# A minibinder against the acetylase RimI

The target was the ribosomal protein S18 acetylase RimI from Paenibacillus: MIRLRRPALDDEAIIQLVKRELLPHSHLTASHEQLLKEIPERLKVGPTYVAVDRHNRAIGFVHVYVREGTLIIDMLAVAQDSQHRGIGRQLMRKAEQYGKYKRCAQARMMVDYGNVQAERFYERRGYRFIRFVPAVVCHEMGKKL

The starting binder had 63 residues: MRIVEETEPFRKDGREYPLEVTYRDRDGRVAIEVEVPSDLHLTRPDAFTILFAAEARARELFP

Structure prediction before any mutation:
């Protein structure tokens, strides 16, 4: 089931998903502890959808925001043991529906350099490479909505 | 053709950073290069802020 984030219920699990699934791919120089500390504030800029298990625990999430008519897919993570079950696809569908509701012309995201699995996941959903962004060591990808 | 401009300052952590942006017309596409000072540590949202402003300017320069 996918629902809107409830901060008091979900944020610890979201932080652990970032720690386990996203930070290992990161090339940023800031400490991982500092990056994790900033997650709750970062989540305030737009909606976060969570995928939950039978115990109502978040096993995946997507956080998005809108900027200048573009949906920014800021973070997407699915627990390793829950991958390949369509959860990432369901989260992306929700994110893209939000972008269409907000009348976004396109969706864009950044993928850590070297994260080939994530790049292939986005490519299967019609996202294409736009550019390498050296300042954050990422590939930017995008799709018209 | 090559155009170099200084942006309106990018604001972060109480400081302002004017950024130098180079625009080059290459076979009907515009290449955009942004020089980021070494003491400016960007998040991904920061990078999008800078890139969207540069893209908007490029459309003005090469309609």
């Amino acid at each position: 089931m996918i629902r809107l984030r409830r901060p008091a219920l979900d944020d610890e699990a979201i932080i652990q998903l970032v720690k386990r699934e996203l930070l290992p791919h990161s090339h940023l120089t800031a400490s991982h502890e500092q990056l994790l500390k900033e997650i709750p504030e970062r989540l305030k800029v737009g909606p976060t959808y969570v995928a939950v298990d039978r115990h109502n625990r978040a096993i995946g999430f997507v956080h998005v925001y809108v900027r200048e008519g573009t949906l920014i897919i800021d973070m997407l993570a699915v627990a390793q043991d829950s991958q390949h079950r369509g959860i990432g696809r369901q989260l992306m569908r929700k994110a893209e529906q939000y972008g269409k509701y907000k009348r976004c012309a396109q969706a864009r995201m950044m993928v850590d350099y070297g994260n080939v699995q994530a790049e292939r996941f986005y490519e299967r959903r019609g996202y294409r490479f736009i550019r390498f962004v050296p300042a954050v060591v990422c590939h930017e990808m995008g799709k018209k909505l | 053709m090559r155009i170099v401009e200084e942006t309106e300052p990018f604001r972060k952590d109480g400081r302002e950073y004017p950024l130098e942006v180079t625009y080059r017309d290459r076979d009907g596409r515009v290449a955009i290069e942004v020089e980021v000072p070494s003491d400016l540590h960007l998040t991904r949202p920061d990078a999008f802020t800078i890139l969207f402003a540069a893209e908007a300017r490029a459309r003005e320069l090469f309609p």

The site lay mostly on the target's strands. There, nonpolar Ile72, Met110 and Val133 sat among charged Arg67, Asp74, Arg108, Asp112, Arg131 and Glu140, while a loop contributed Ala135 and Val136. The binder met this surface chiefly through a helix.

All structures and outcomes below were computed, and none was confirmed by experiment. Each mutant was made from the reference, the best design up to that point, and its replacements were carried forward only where stated.

## The middle of the binder's helix

The first mutant changed Ala47 to Ser, Leu51 to Ile and Phe52 to Trp. On the target, Ala47 had touched Met110 and Val136, Leu51 had touched Val133, and Phe52 had lain against Arg67, Thr70, Ile72 and Arg108. With these replacements, recognition was predicted to deteriorate. No reliable pose emerged. Tryptophan may have been too bulky, but its effect was not isolated.

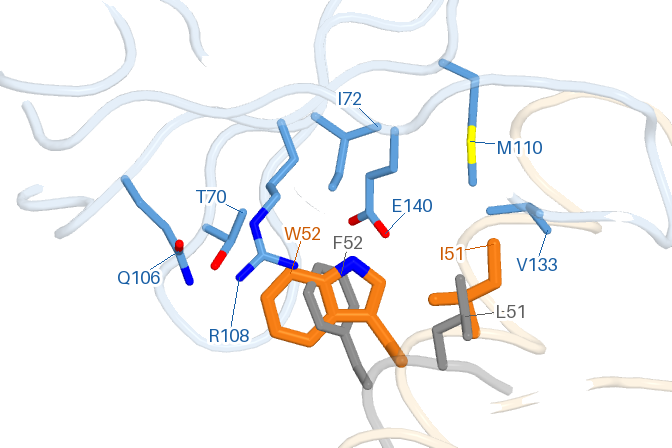
Phe52 to Trp and Leu51 to Ile, with old side chains gray, new ones orange and target residues, including Ile72, Arg108 and Val133, blue. The close-ups each come from a single predicted structure, whose polar contacts are dashed; only those that persist from model to model count as bonds in the text.

Phe52 to Leu, made alone, removed the ring that lay against the target's Arg67, Thr70, Ile72 and Arg108. The prediction was that binding improved, and this mutant became the reference. Leucine kept Arg67 and Thr70, gave up Ile72 and Arg108, and reached the target's Glu68, while the binder's Arg44 gained contact with the target's Val136. A smaller nonpolar side chain may have let the helix settle more comfortably.

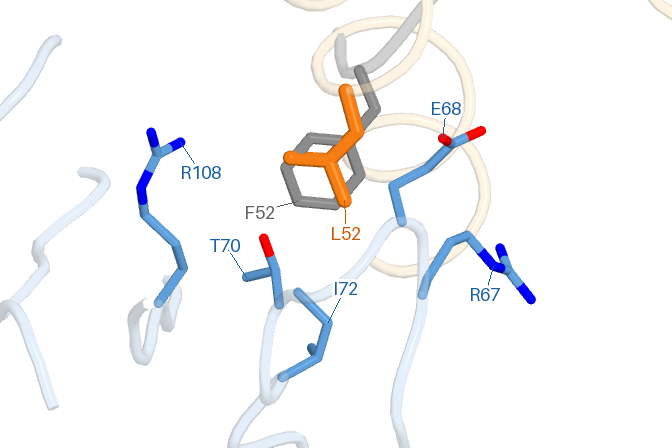
Phe52 to Leu, beside the target's Arg67, Glu68, Thr70, Ile72 and Arg108.

Phe48 to Tyr was paired with Leu52 to His. Phe48 had nestled among the target's Ile72, Arg108, Met109, Met110 and Glu140, and Leu52 against its Arg67, Glu68 and Thr70. Binding was expected to be severely compromised. The binder could not be placed with confidence. Both replacements added polar groups, which are costly to bury unless they find good partners.

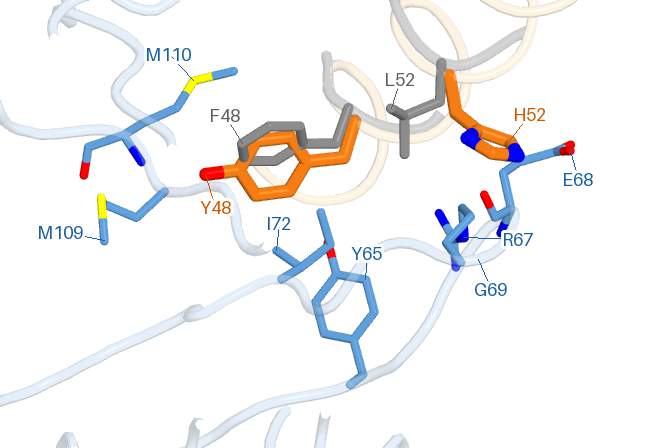
Phe48 to Tyr and Leu52 to His, laid onto the earlier pose near the target's Arg67, Ile72 and Met110.

Phe48 to Arg altered only the ring seated between the target's Ile72 and Met110. Modelled engagement fell far below that of the reference, and the pose was uncertain. A flexible, positive side chain was probably ill suited to a largely nonpolar seat bordered by the target's own Arg108.

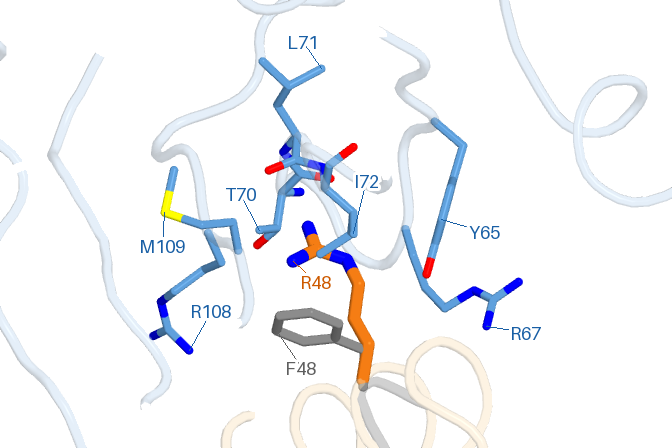
Phe48 to Arg, laid onto the earlier pose near the target's Ile72, Arg108 and Met109.

## The binder's loop and the ends of the helical face

Leu42 to Lys changed a binder loop residue that had rested on the target's Ala135. The replacement lowered predicted affinity. No dependable pose was obtained, but a charged group would plausibly gain little from alanine's methyl group.

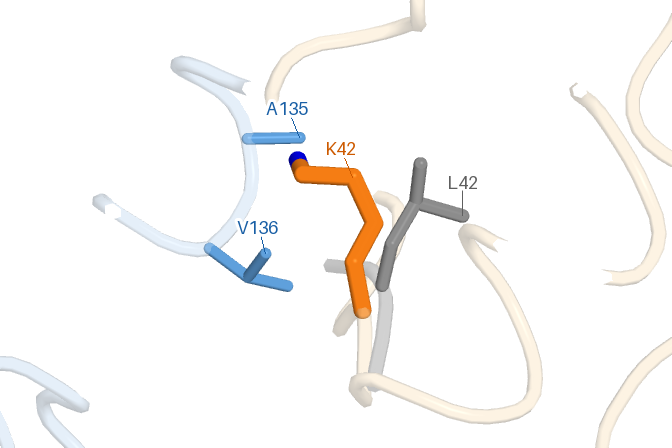
Leu42 to Lys, beside the target's Ala135 and Val136.

Arg44 to Lys, Leu52 to Val and Glu55 to Lys came together. Arg44 had formed a salt bridge with the target's Asp112, hydrogen-bonded to its Met110 backbone and touched its Met110, Val136 and Cys138. Leu52 had met the target's Arg67, Glu68 and Thr70, and Glu55 had formed salt bridges with its Arg108 and Arg131. Recognition was predicted to deteriorate sharply, with no trustworthy pose. Reversing a charge beside those arginines was a likely cause, though any of the replacements could have contributed.

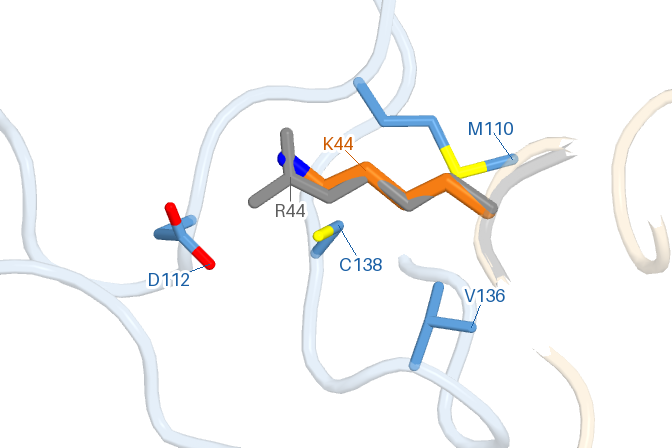
Arg44 to Lys, laid onto the earlier pose near the target's Met110, Asp112 and Cys138.

Pro45 to Asn accompanied Phe48 to Tyr. Pro45 had only grazed the target's Arg42, Tyr65, Arg67 and Asp74, whereas Phe48 had sat closely against its Ile72 and Met110. The computed result was much weaker binding, and the new contacts could not be established. Tyrosine at position 48 again came under suspicion, but again it had not been tested alone.

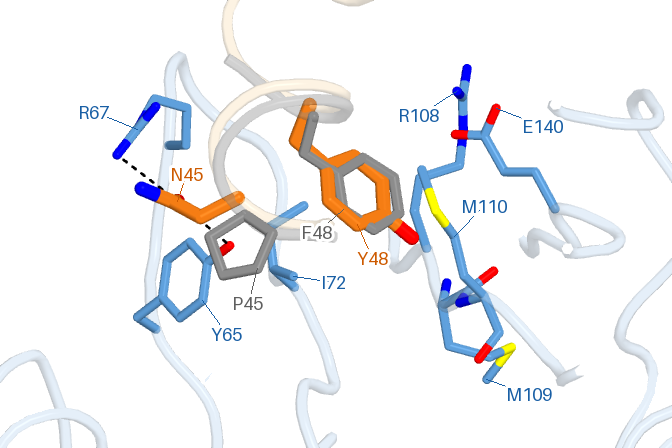
Phe48 to Tyr and Pro45 to Asn, near the target's Tyr65, Ile72 and Met110.

Another mutant combined Glu5 to Arg, Pro45 to Gln and Ala53 to Pro. Glu5 and Ala53 had made no lasting contact, and Pro45 had merely brushed the surface around the target's Tyr65. Binding was expected to improve, and the mutant became the reference. Gln45 lay against Tyr65 and hydrogen-bonded to the target's Asp74, Pro53 met its Glu68, and the binder's Thr49 gained packing against its Arg67. Arg5 remained out of steady contact. Glutamine's reach and amide group offered a plausible explanation, although the credit could not be divided.

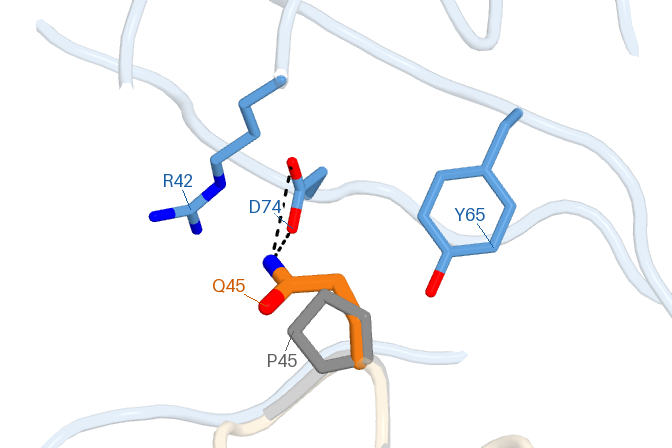
Pro45 to Gln, beside the target's Arg42, Tyr65 and Asp74.

## The binder's strands and the helix's polar contacts

Glu20 to Arg reversed a charge on the binder's second strand, at a position without persistent target contact. Modelled engagement was comparable to that of the reference, which was retained. Arginine found no partner on the target either, which probably explained the indifference.

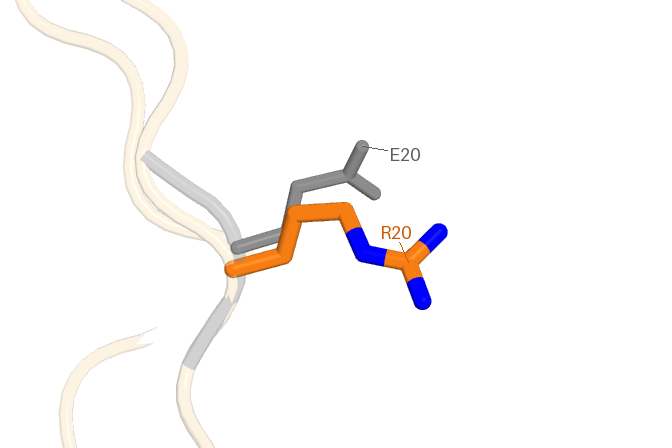
Glu20 to Arg, with no target residue close enough to be drawn.

Gln45 to Arg was combined with Glu55 to Pro. Gln45 had engaged the target's Tyr65 and Asp74, and Glu55 its Arg108 and Arg131. The pair greatly lowered predicted affinity and left the pose unresolved. Proline could form no salt bridges and may have distorted the helix, while arginine may have been repelled by the target's Arg42.

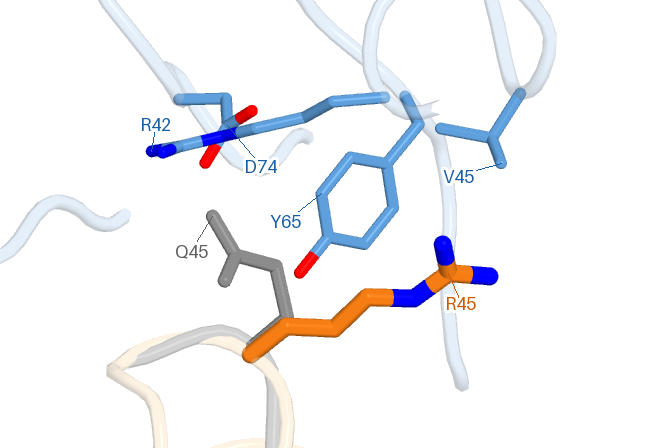
Gln45 to Arg, laid onto the earlier pose near the target's Arg42, Tyr65 and Asp74.

Arg44 to Lys next came with Glu55 to Ile. The old residues had paired with the target's Asp112 and with its Arg108 and Arg131, respectively. Recognition was predicted to deteriorate greatly, and no convincing pose was found. Isoleucine removed a complementary charge, and lysine, though still positive, lacked arginine's broad hydrogen-bonding tip. Either loss could have mattered.

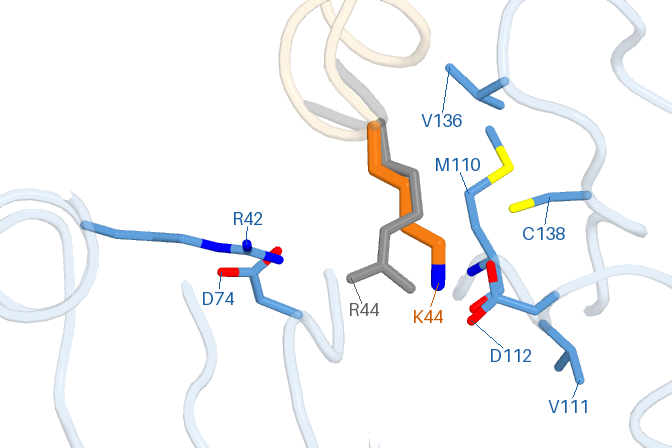
Arg44 to Lys, laid onto the earlier pose near the target's Met110, Asp112 and Val136.

Val30 to Thr was joined by Thr49 to Ile. Val30, on the binder's third strand, had no regular target contact, while Thr49 had touched and hydrogen-bonded to the target's Arg67. Predicted binding improved, and both replacements entered the reference. Ile49 lay against Arg67 without the hydrogen bond, Thr30 made no stable contact, and the binder's Leu52 lost touch with the target's Glu68. Nonpolar packing along the arginine may have been worth more than a hydrogen bond for which water competes, though an indirect effect of Thr30 remained possible.

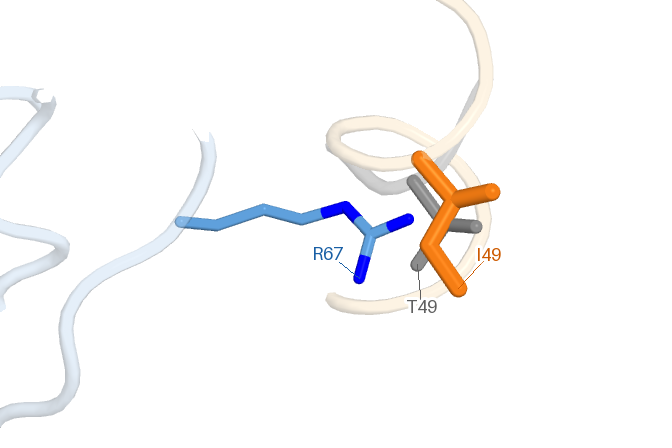
Thr49 to Ile, beside the target's Arg67.

Gln45 to Ile replaced the side chain that touched the target's Tyr65 and hydrogen-bonded to its Asp74. Binding was expected to be compromised. Isoleucine still met Tyr65 but could not bond to Asp74, suggesting that this particular hydrogen bond was useful.

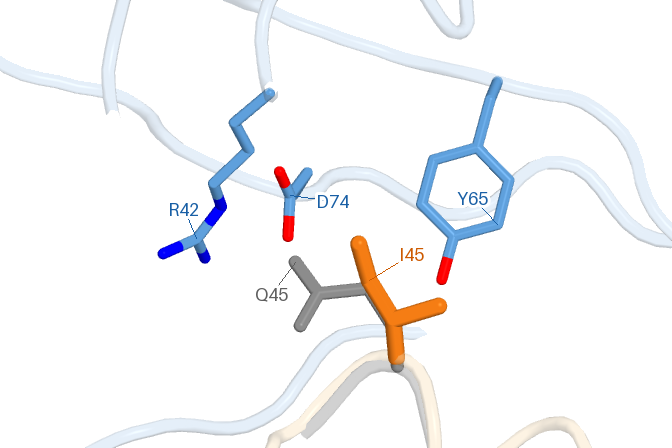
Gln45 to Ile, beside the target's Arg42, Tyr65 and Asp74.

## The helix against the target's Val133 and Thr70

Glu8 to Tyr was made with Leu51 to Tyr. Glu8, on the binder's first strand, had lacked steady contact, while Leu51 had by now rested on the target's Arg131 and Val133. Modelled engagement improved, and this mutant became the reference. Tyr51 kept the same partners, Tyr8 found none, and the binder's Val36 gained contact with the target's Ala135. The broader ring may have covered Arg131 and Val133 better, but neither tyrosine was tested separately.

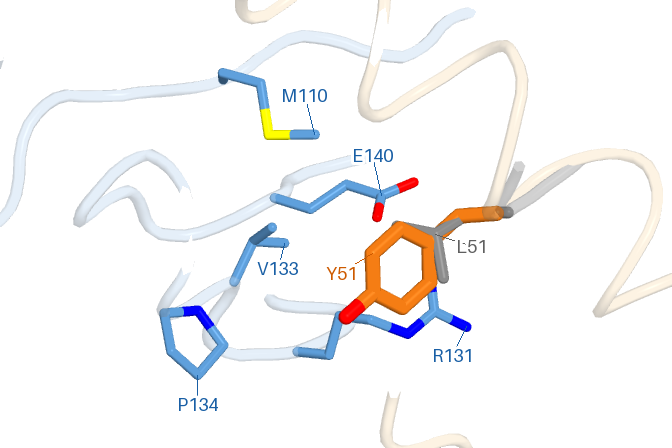
Leu51 to Tyr, near the target's Arg131, Val133 and Pro134.

Leu52 to Asn changed the residue lying on the target's Arg67 and Thr70. It lowered predicted affinity steeply. Asparagine only skimmed the target's Arg67, Glu68, Thr70 and Ile72, although the binder's Arg44 regained its hydrogen bond to the target's Met110 backbone. Because asparagine resembles leucine in shape, the loss pointed to a need for nonpolar packing here.

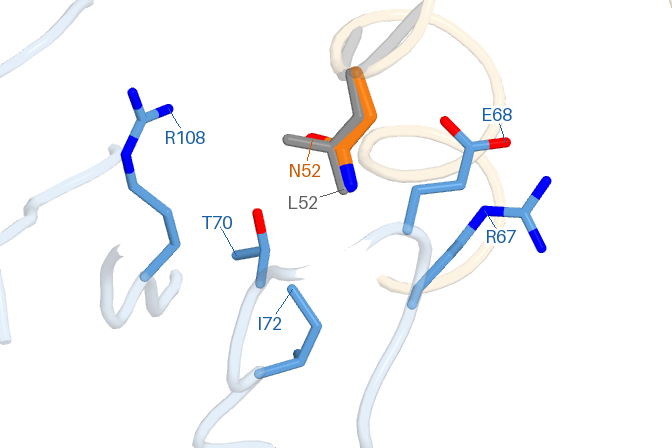
Leu52 to Asn, beside the target's Arg67, Glu68, Thr70 and Ile72.

Gln45 to Pro and Leu52 to Phe restored two starting residues. In the reference, Gln45 had engaged the target's Arg42, Tyr65 and Asp74, and Leu52 its Arg67 and Thr70. Recognition was predicted to deteriorate severely. Proline made only glancing contact with Tyr65, while phenylalanine added the target's Ile72 and Arg108, and the binder's Arg44 recovered its backbone hydrogen bond. The result agreed with the single replacements at both positions: the bond to Asp74 seemed to matter, and touching more residues did not imply a better fit.

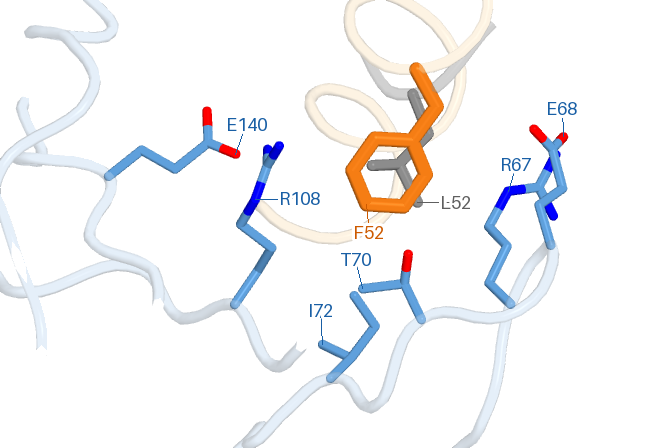
Leu52 to Phe, beside the target's Arg67, Thr70, Ile72 and Arg108.

## The target's loop and the patch around its Met110

Leu42 to Met and Thr43 to Val altered the binder's loop, where Leu42 had touched the target's Ala135 and Thr43 had scarcely reached its Val136. The prediction was that binding deteriorated. The new residues made the same contacts as the old, so the contacts did not explain the loss.

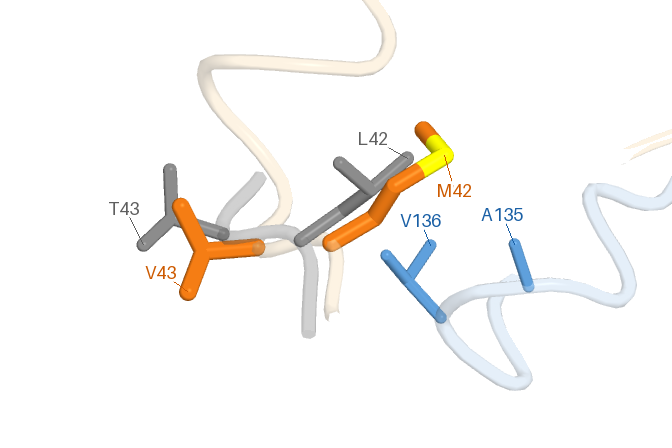
Leu42 to Met and Thr43 to Val, beside the target's Ala135 and Val136.

Arg44 to Gln was paired with Phe48 to Tyr. Arg44 had touched the target's Met110 and Cys138 and bridged to its Asp112, despite lying near its like-charged Arg42. Phe48 had occupied the seat by the target's Ile72 and Met110. Binding was expected to be weakened. Gln44 touched the target's Met110, Val136 and Cys138 but lost the salt bridge. Tyr48 kept the ring's contacts and added hydrogen bonds to the target's backbone at Met109 and Met110. These apparently failed to repay the lost charge pair, the burial of a hydroxyl, or both.

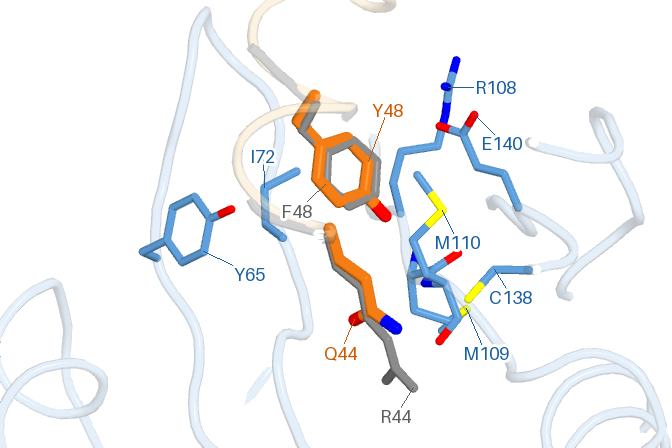
Phe48 to Tyr and Arg44 to Gln, near the target's Ile72, Met109, Met110 and Cys138.

## The interface as a whole

The best design was the reference established by Glu8 to Tyr and Leu51 to Tyr. It also carried Phe52 to Leu, Glu5 to Arg, Pro45 to Gln, Ala53 to Pro, Val30 to Thr and Thr49 to Ile. Its interface was modelled confidently, and its predicted binding was far better than that of the starting design.

Its sequence was: MRIVRETYPFRKDGREYPLEVTYRDRDGRTAIEVEVPSDLHLTRQDAFIIYLPAEARARELFP

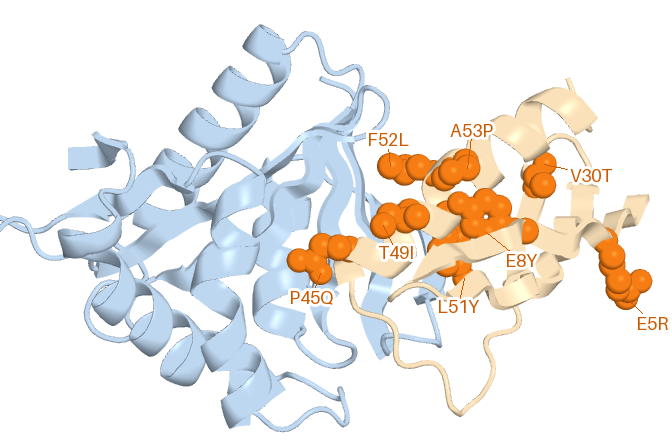
The final complex, with the target pale blue, the binder pale orange and side chains that differ from the start as orange spheres.

The predictions favored a binder helix with a nonpolar centre and polar ends. At the centre were Phe48, against the target's Ile72 and Met110, and a medium-sized aliphatic Leu52, against its Arg67 and Thr70. At the ends, positive Arg44 faced the target's Asp112, the amide of Gln45 reached its Asp74, and negative Glu55 paired with its Arg108 and Arg131. The binder's Ile49, Tyr51 and Pro53 supplied further packing, and its loop residue Leu42 covered the target's Ala135. The evidence for positions 44, 49, 51, 53 and 55 came only from combined replacements.

The predictions disfavored a positive charge at binder position 42 or 48, an aromatic or polar residue at 52, and loss of the hydrogen bond at 45. Less certainly, they also argued against tyrosine at 48 and against giving up Arg44 or Glu55.